Engineer: The target is a DUF952 domain-containing protein from Oculatella sp. LEGE 06141, possibly just one domain of it, and the binder is a nanobody.

Target sequence: MGLIIHIAHPEHWQTAQTQGEYRPEGLEVEGFIHCSTVEQVIQVANAFYRGQHGLVLLVIDMERVRSPIKVEPPIHPNPEQADSVAEEQYPHIYGSLNLDAIVQVVDFSPNANGTFTLPAALKSV

Starting nanobody: EVQLVESGGGLVQTGDSLRLSCAASGSIDDFWIMAWFRQAPGKQRELVARVFRDGNTKYADFAKVRFTISRDTAKQTVYLQMSSLRPEDTAVYYCAVSRSGLAYWGQGTQVTVSS

Predicted structure:
């Protein structure tokens, strides 16, 4: 079972539900949708999303995604990310995301100090 | 909360060079991708080039030889050096920045290349 996680801004997720596909504004500029494994998602959140409210996690079944997926090194270097042989690669979706690939949507709020911890809903994934 | 100011467009002749500039201000940091896009009359907007924080670049095929993107991280400014311009390069050129799925676009600067 290949599950990957995407951190979504609330307005992009709301728009996707109306339009029938997830196509965040950054997709055009960056060329892909950023994803992570459950083991990577908190590191990403704390590096890039610290203090941001209203986020959701999209839990995605890779086998249902219609756009190409590449597992590759990050193109946006994370300053808190050390060169790690085991954990450098991240899933990237090269195109919009069909909504039927999303198997769960989880609210994702920061702690009082602005950092994130893994939601209870994902601890058994 | 990111503002983008493009400059450097204008009317030029076939074979000329132009340098476009885009200064970003507001709530921006070093992790934003900066890019140039263009839209010719009647066509869809298309990527010209991207530049990442580490200086890596990606170019559209038509731009690989004749155009160079660069970034001044101290000034949060992205440049597009265009050489050997042709009439088919006529378009509105847009600066764009993106981070974590968020994107901001400039108003565009017109480049017109006469034969």
């Amino acid at each position: 079972m290949g599950l990957i996680i995407h951190i979504a801004h609330p307005e992009h997720w709301q728009t996707a539900q109306t339009q029938g596909e997830y196509r965040p504004e950054g997709l055009e500029v960056e060329g892909f949708i950023h994803c992570s494994t459950v083991e990577q998602v908190i590191q990403v959140a704390n590096a890039f999303y610290r203090g941001q409210h209203g986020l959701v996690l999209l839990v995605i079944d890779m086998e249902r995604v219609r756009s190409p997926i590449k597992v590759e090194p990050p193109i946006h270097p994370n300053p808190e990310q050390a060169d790690s042989v085991a954990e450098e690669q991240y899933p990237h979706i090269y195109g919009s995301l069909n909504l039927d690939a999303i198997v769960q949507v989880v609210d994702f709020s920061p702690n009082a100090n602005g950092t994130f911890t893994l939601p209870a809903a994902l601890k058994s994934v | 909360e990111v503002q983008l100011v493009e400059s450097g467009g204008g009317l030029v002749q076939t074979g000329d060079s132009l340098r476009l500039s885009c200064a970003a201000s507001g709530s921006i940091d070093d992790f934003w991708i900066m890019a140039w896009f263009r839209q010719a009359p009647g066509k869809q907007r298309e990527l010209v080039a991207r530049v990442f924080r580490d200086g890596n670049t990606k170019y559209a095929d038509f731009a690989k030889v004749r155009f160079t993107i660069s970034r001044d991280t101290a000034k949060q400014t992205v440049y597009l050096q265009m050489s050997s311009l042709r009439p088919e390069d006529t378009a509105v050129y847009y600066c764009a920045v993106s981070r974590s799925g968020l994107a901001y676009w400039g108003q565009g600067t017109q480049v017109t290349v006469s034969s």

Where is the site?

Analyst: It spans the target's acidic, largely helical stretch from E25 to E30, the area around H9, the aromatics F48 and Y49, and the loop from P74 to P77. Numbering runs sequentially along each chain, without an antibody scheme. All structures and binding outcomes here are computed, so experiments could disagree.

Engineer: Round one makes S98E and G101L in the nanobody's CDR3. If built, would it beat the starting design, our incumbent?

Analyst: Probably not; it is predicted to fall far short. Binder S98 hydrogen-bonds to target E30, and binder G101 pairs backbone to backbone with target G26. The variant has no reliable pose. Glutamate beside E30 may be repelled, though leucine could also contribute.

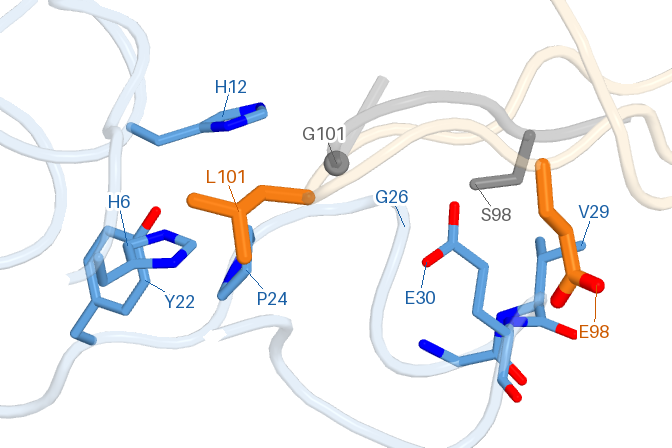
S98E and G101L overlaid on the earlier pose near target G26 and E30, with old side chains gray, new ones orange and target residues blue. In every panel, a dashed line is a polar contact in that particular model; the discussion ignores those that don't recur across predictions.

Engineer: Do D54H in CDR2, with L102V and A103V in CDR3, favour or disfavour binding?

Analyst: They disfavour it, by prediction. Binder H54 reaches target N78 and binder V103 adds target V29, but valine at 102 only grazes target H9, which leucine rested against. Binder S100 also loses its bond to that histidine, so a looser hold there may outweigh the gains.

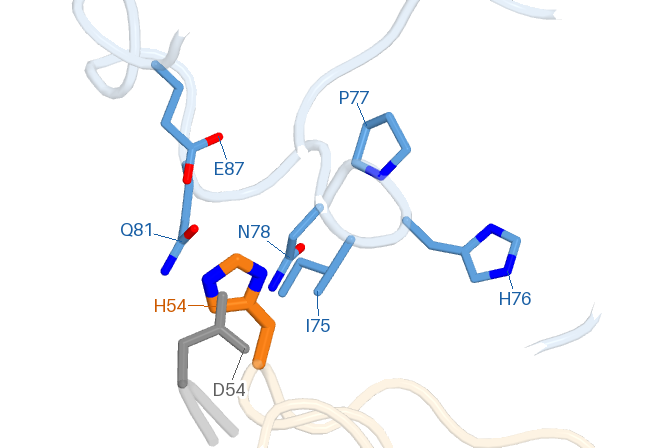
D54H beside target P77 and N78.

Engineer: Can I order S100F with G101F without worrying about losing binding?

Analyst: No, binding likely drops. Binder F100 adds target F48 to its Y49 contact, while binder F101 keeps the backbone bond and lies against target H6, P24, F32 and their neighbours. Binder F31 leaves target F48. The extensive new packing does not explain the drop.

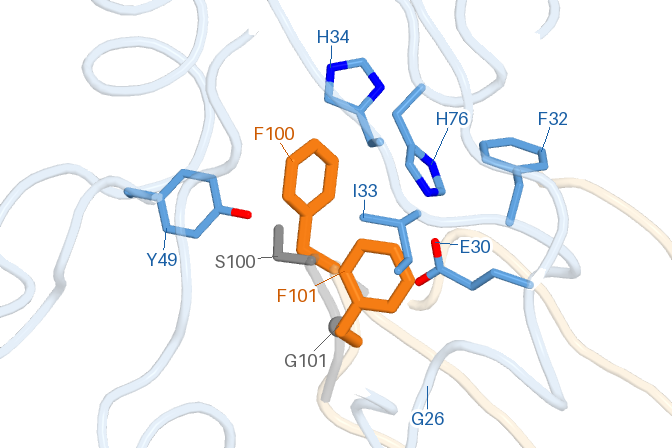
S100F and G101F among target G26, F32, H34 and Y49.

Engineer: Does G101N with L102A retain less affinity than the incumbent?

Analyst: Yes, it is predicted to retain less. Binder N101 adds hydrogen bonds to the target backbone at F32 and H34, and binder A102 still meets target H9. However, binder S100 loses its H9 bond and binder R50 its packing on target E30. Burying a polar amide may not repay those losses.

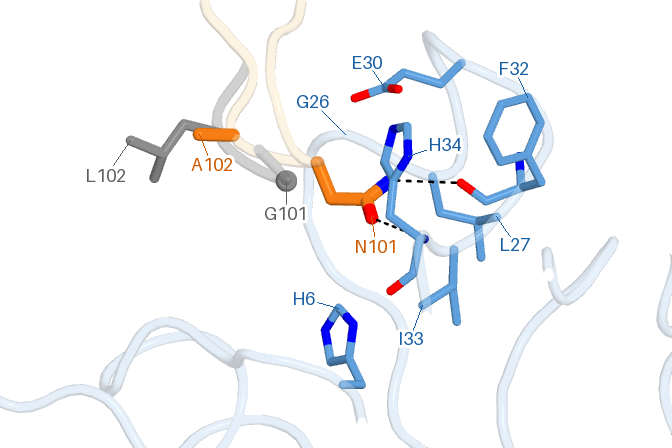
G101N and L102A with target G26, F32 and H34.

Engineer: Do R50F in CDR2, S98G and S100Q compromise binding?

Analyst: Yes, severely in the prediction, with no dependable pose. In the incumbent, R50 hydrogen-bonds to the target backbone at E28 and V29, and S100 touches target H9 and Y49. Phenylalanine cannot make arginine's bonds and glycine lacks the hydroxyl of S98, plausibly leaving the acidic stretch unanchored.

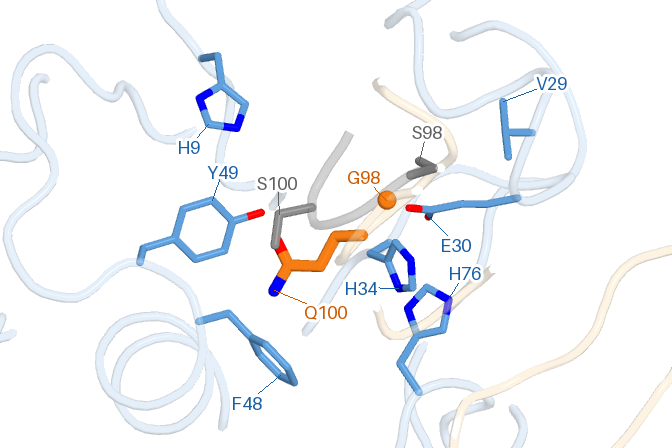
S98G and S100Q overlaid on the earlier pose near target H9, E30 and Y49.

Engineer: Should F52H in CDR2, S98W and G101M go into affinity maturation?

Analyst: No; they are expected to undermine binding badly. Binder F52 normally rests on target I75 and H76, but this variant finds no convincing placement. Tryptophan may be too large for serine's spot against target V29 and E30, though no substitution is isolated.

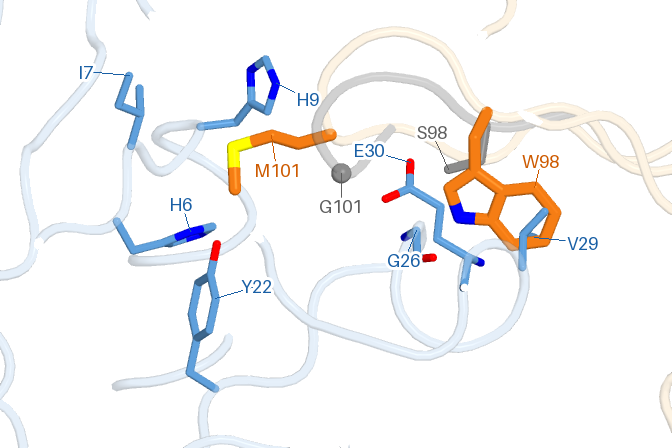
S98W and G101M overlaid on the earlier pose near target G26, V29 and E30.

Engineer: Would a variant with F52L, G101I and A103M beat the incumbent?

Analyst: Probably not; it is modelled as far weaker, without a trustworthy pose. It removes the ring beside target I75 and enlarges the residues facing target G26 and E25. Size at 101 alone is an incomplete explanation, since phenylalanine there still docks.

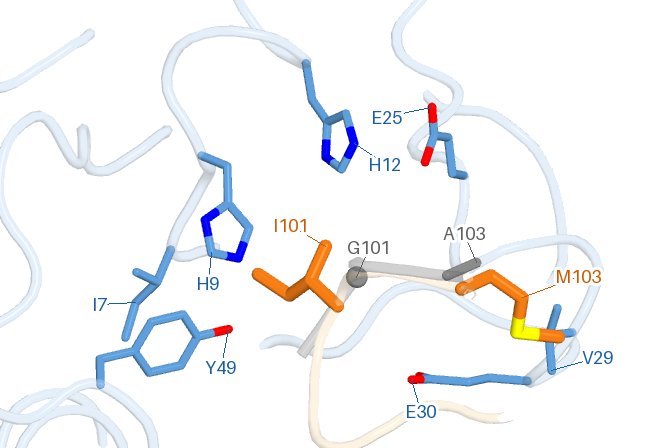
G101I and A103M overlaid on the earlier pose near target E25, V29 and E30.

Engineer: Comment on how A96F, R99I and S100L, all in CDR3, affect binding.

Analyst: They are predicted to disfavour it. Binder F96 stays on target V29, I99 trades arginine's bond to target F48 for one to Y49, and L100 moves from target H9 and Y49 to H34 and F48. The nanobody shifts, breaking the salt bridge from its framework R45 to target E28, a plausible cost.

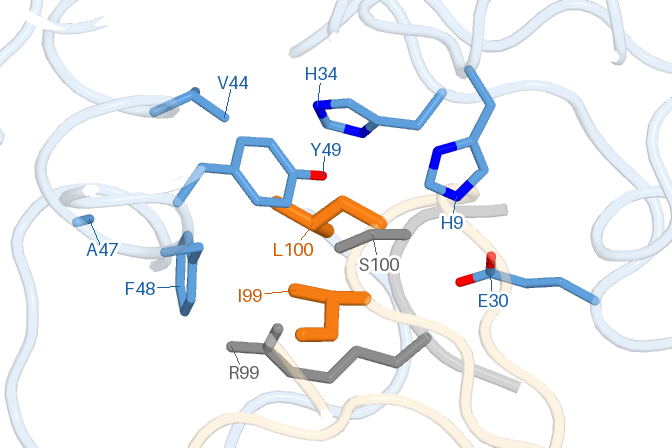
R99I and S100L near target H34, F48 and Y49.

Engineer: Can I order D54L with S100I without losing binding?

Analyst: Yes, binding should hold about steady. Binder D54 only brushes target P77, and leucine there makes no lasting contact. Binder I100 swaps the backbone bond with target H9 for bonds with E30 and H76, and packs against F48 and Y49. The exchanges seem to cancel, so the incumbent stays.

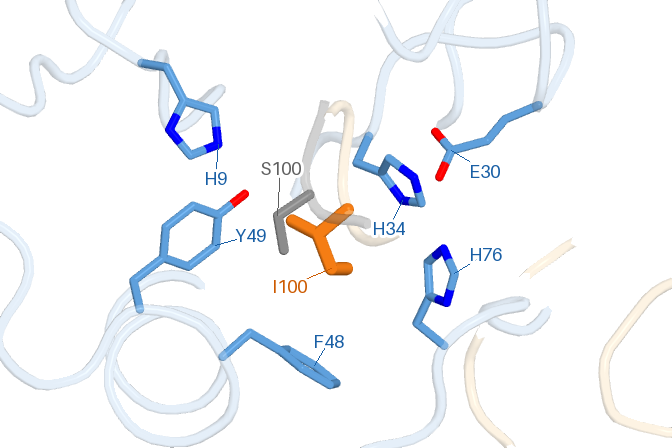
S100I among target E30, F48, Y49 and H76.

Engineer: Does I33K in CDR1, with F52H, retain less affinity?

Analyst: Yes, less is expected. Binder K33 lies against target E30 as isoleucine does, but forms no salt bridge. Binder H52 keeps target I75 and loses H76, while binder R50 drops its bond to target E28. Positive charge near an acid is apparently no guarantee of gain.

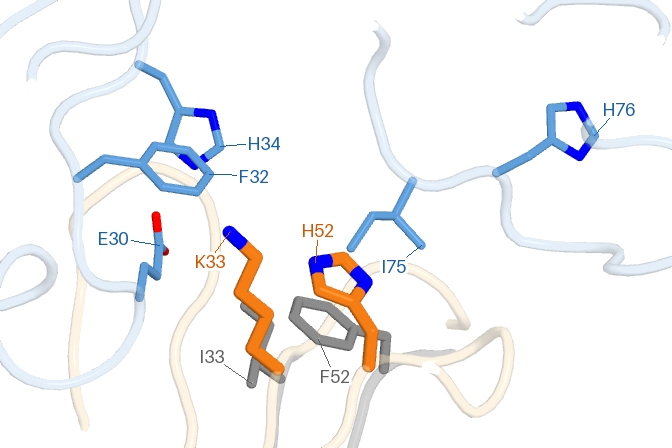
I33K and F52H near target E30, I75 and H76.

Engineer: Do R99V and A103H compromise binding?

Analyst: Yes, heavily, as modelled. Valine at 99 gives up arginine's hold on target F48, and histidine at 103 extends from target E25 onto G26 and V29. The pose moves and binder S98 loses its packing on V29, suggesting that the larger side chain may displace CDR3.

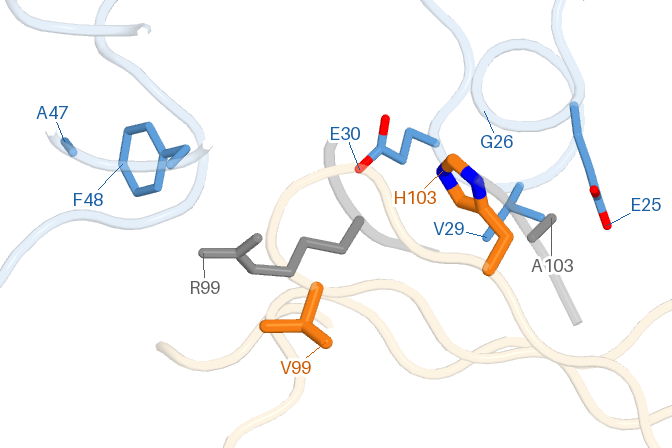
R99V and A103H with target E25, V29 and F48.

Engineer: Should R50N with S98F go into maturation?

Analyst: No; predicted binding suffers greatly, and no credible pose emerges. Asparagine is probably too short for arginine's bonds to the target backbone at E28 and V29, and phenylalanine has no hydroxyl for target E30.

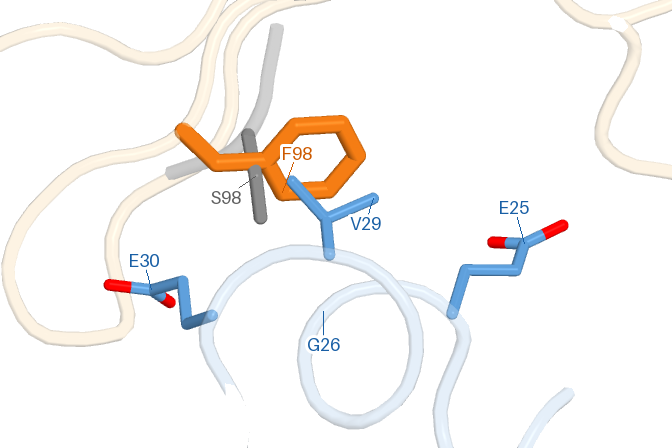
S98F by target G26, V29 and E30.

Engineer: If built, would R50S with S98T beat the incumbent?

Analyst: Probably not; it is predicted to fall short. Binder T98 preserves serine's packing and its bond to target E30, but binder S50 loses steady contact. The pose shifts, and binder G101 unpairs from target G26. Keeping the hydroxyl may explain why this fares less badly than the previous pair.

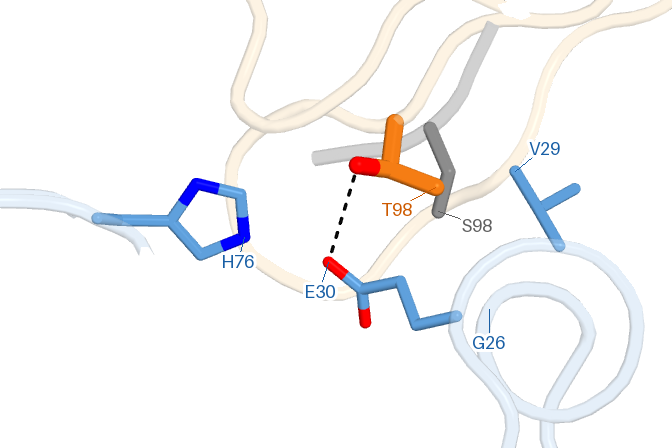
S98T beside target V29 and E30.

Engineer: Do F52G, S98K and L102F favour or disfavour binding?

Analyst: They strongly disfavour it in the prediction, leaving no reliable pose. Glycine removes the ring on target I75 and H76, and phenylalanine replaces the leucine on target H9. Lysine complements target E30 in charge but may be too long for serine's place.

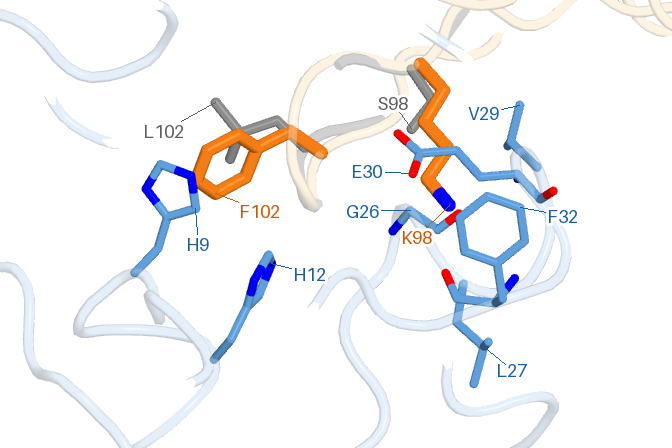
S98K and L102F overlaid on the earlier pose near target H9, V29 and E30.

Engineer: Can I order F52Y, D54N and L102Y without worrying about binding?

Analyst: Yes, binding should improve, and this becomes the incumbent. Binder Y52 keeps target I75, gains F32 and bonds to the E30 backbone. Binder N54, where aspartate was nearly idle, pairs backbones with target I75. Binder Y102 keeps target H9, adds H12 and hydrogen-bonds to E11. Tyrosine plausibly suits both spots by combining packing with a hydrogen-bond donor, but the three substitutions share the credit.

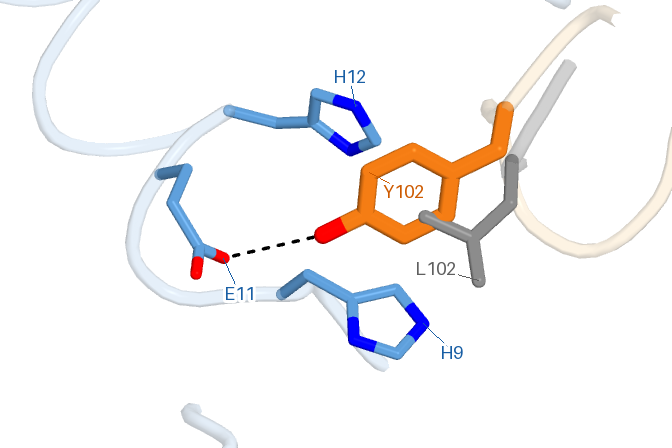
L102Y with target H9, E11 and H12.

Engineer: Does adding R50Y and Y52L leave less affinity than this new incumbent has?

Analyst: Yes, far less is predicted, with no dependable pose. Leucine cannot reproduce tyrosine's bond to the target's E30 backbone, and a rigid ring at 50 probably cannot mimic arginine's bonds to target E28 and V29.

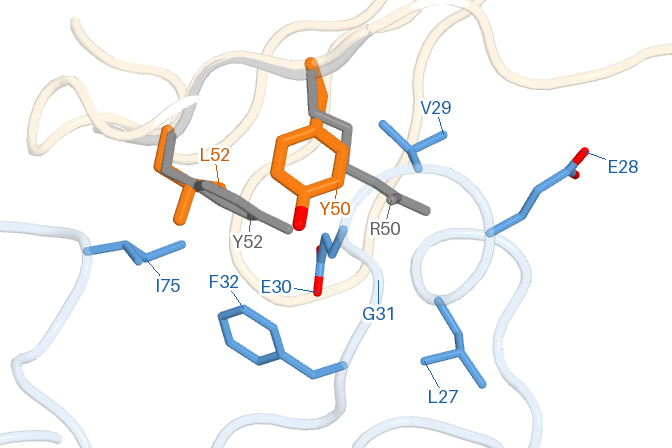
R50Y and Y52L overlaid on the earlier pose near target E28, V29, E30 and I75.

Engineer: Do S98D, Y102N and A103S compromise binding?

Analyst: Yes, the computed loss is large, and the pose shifts. Binder D98 puts a negative charge beside target E30 where serine donates a hydrogen bond, which likely repels. Binder N102 keeps target H9 but loses E11 and H12. A new bond from binder S103 to the target's E25 backbone does not compensate.

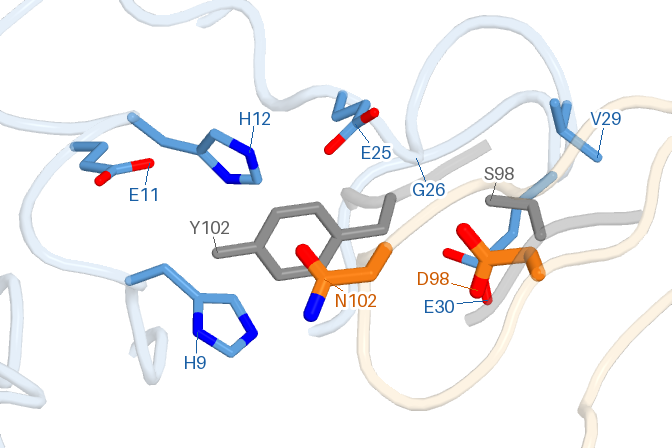
S98D and Y102N near target H9, E11, H12 and E30.

Engineer: Should I33V with S100D go into maturation?

Analyst: Yes; they are predicted to boost binding, so both carry forward. Binder V33 keeps target V29 and E30 while releasing I75. Binder D100 retains serine's packing on target Y49, adds hydrogen bonds to H9 and Y49, and bonds through its backbone to E30. A carboxylate plausibly suits these histidine and tyrosine donors, though valine's share is unresolved.

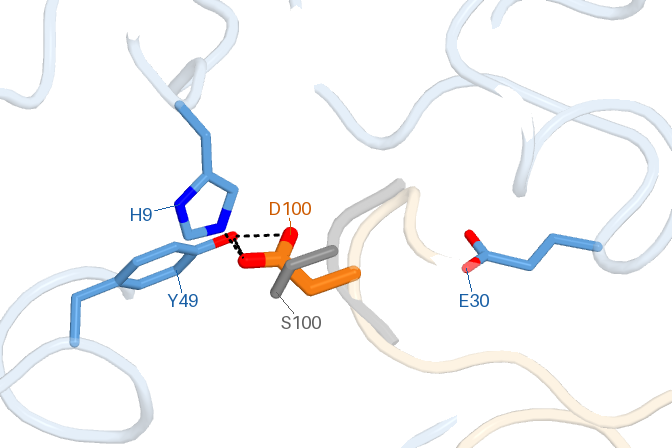
S100D with target H9, E30 and Y49.

Engineer: Which design is best overall?

Analyst: The one carrying I33V, F52Y, D54N, S100D and L102Y. It is predicted to bind far better than the start, with a confidently modelled interface.

Final nanobody: EVQLVESGGGLVQTGDSLRLSCAASGSIDDFWVMAWFRQAPGKQRELVARVYRNGNTKYADFAKVRFTISRDTAKQTVYLQMSSLRPEDTAVYYCAVSRDGYAYWGQGTQVTVSS

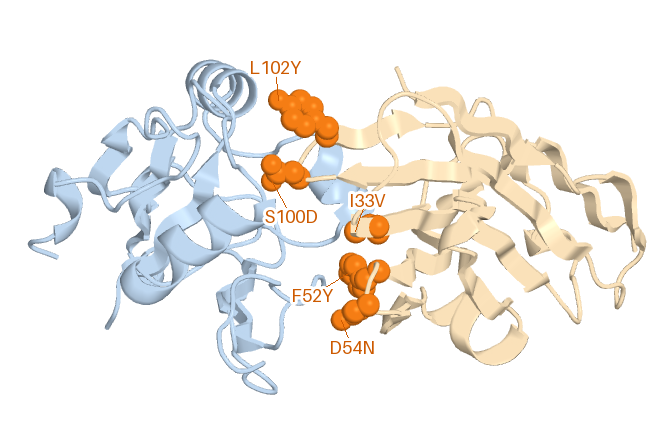
The final complex, with the target pale blue, the binder pale orange and side chains differing from the start as orange spheres.

Engineer: What does this target want from a binder?

Analyst: The predictions favor a close hold on target E28, V29 and E30. Binder R50 bonds to the backbone there, a small hydroxyl at 98 bonds to E30, and R45 supplies a salt bridge to E28. Binder V33, F37, A96 and W105 provide hydrophobic packing, with glycine at 101 against target G26 and alanine at 103 against E25.

Around that core, they favor tyrosine at 52 and asparagine at 54 by target I75, aspartate at 100 for target H9 and Y49, and tyrosine at 102 for target E11 and H12.

They argue against replacing R50 or G101, putting charge or bulk at 98, or losing the phenyl ring at 52, although each was changed only alongside other positions. Added hydrophobic contact alone brings no predicted gain; the favored designs add hydrogen bonds while preserving the core.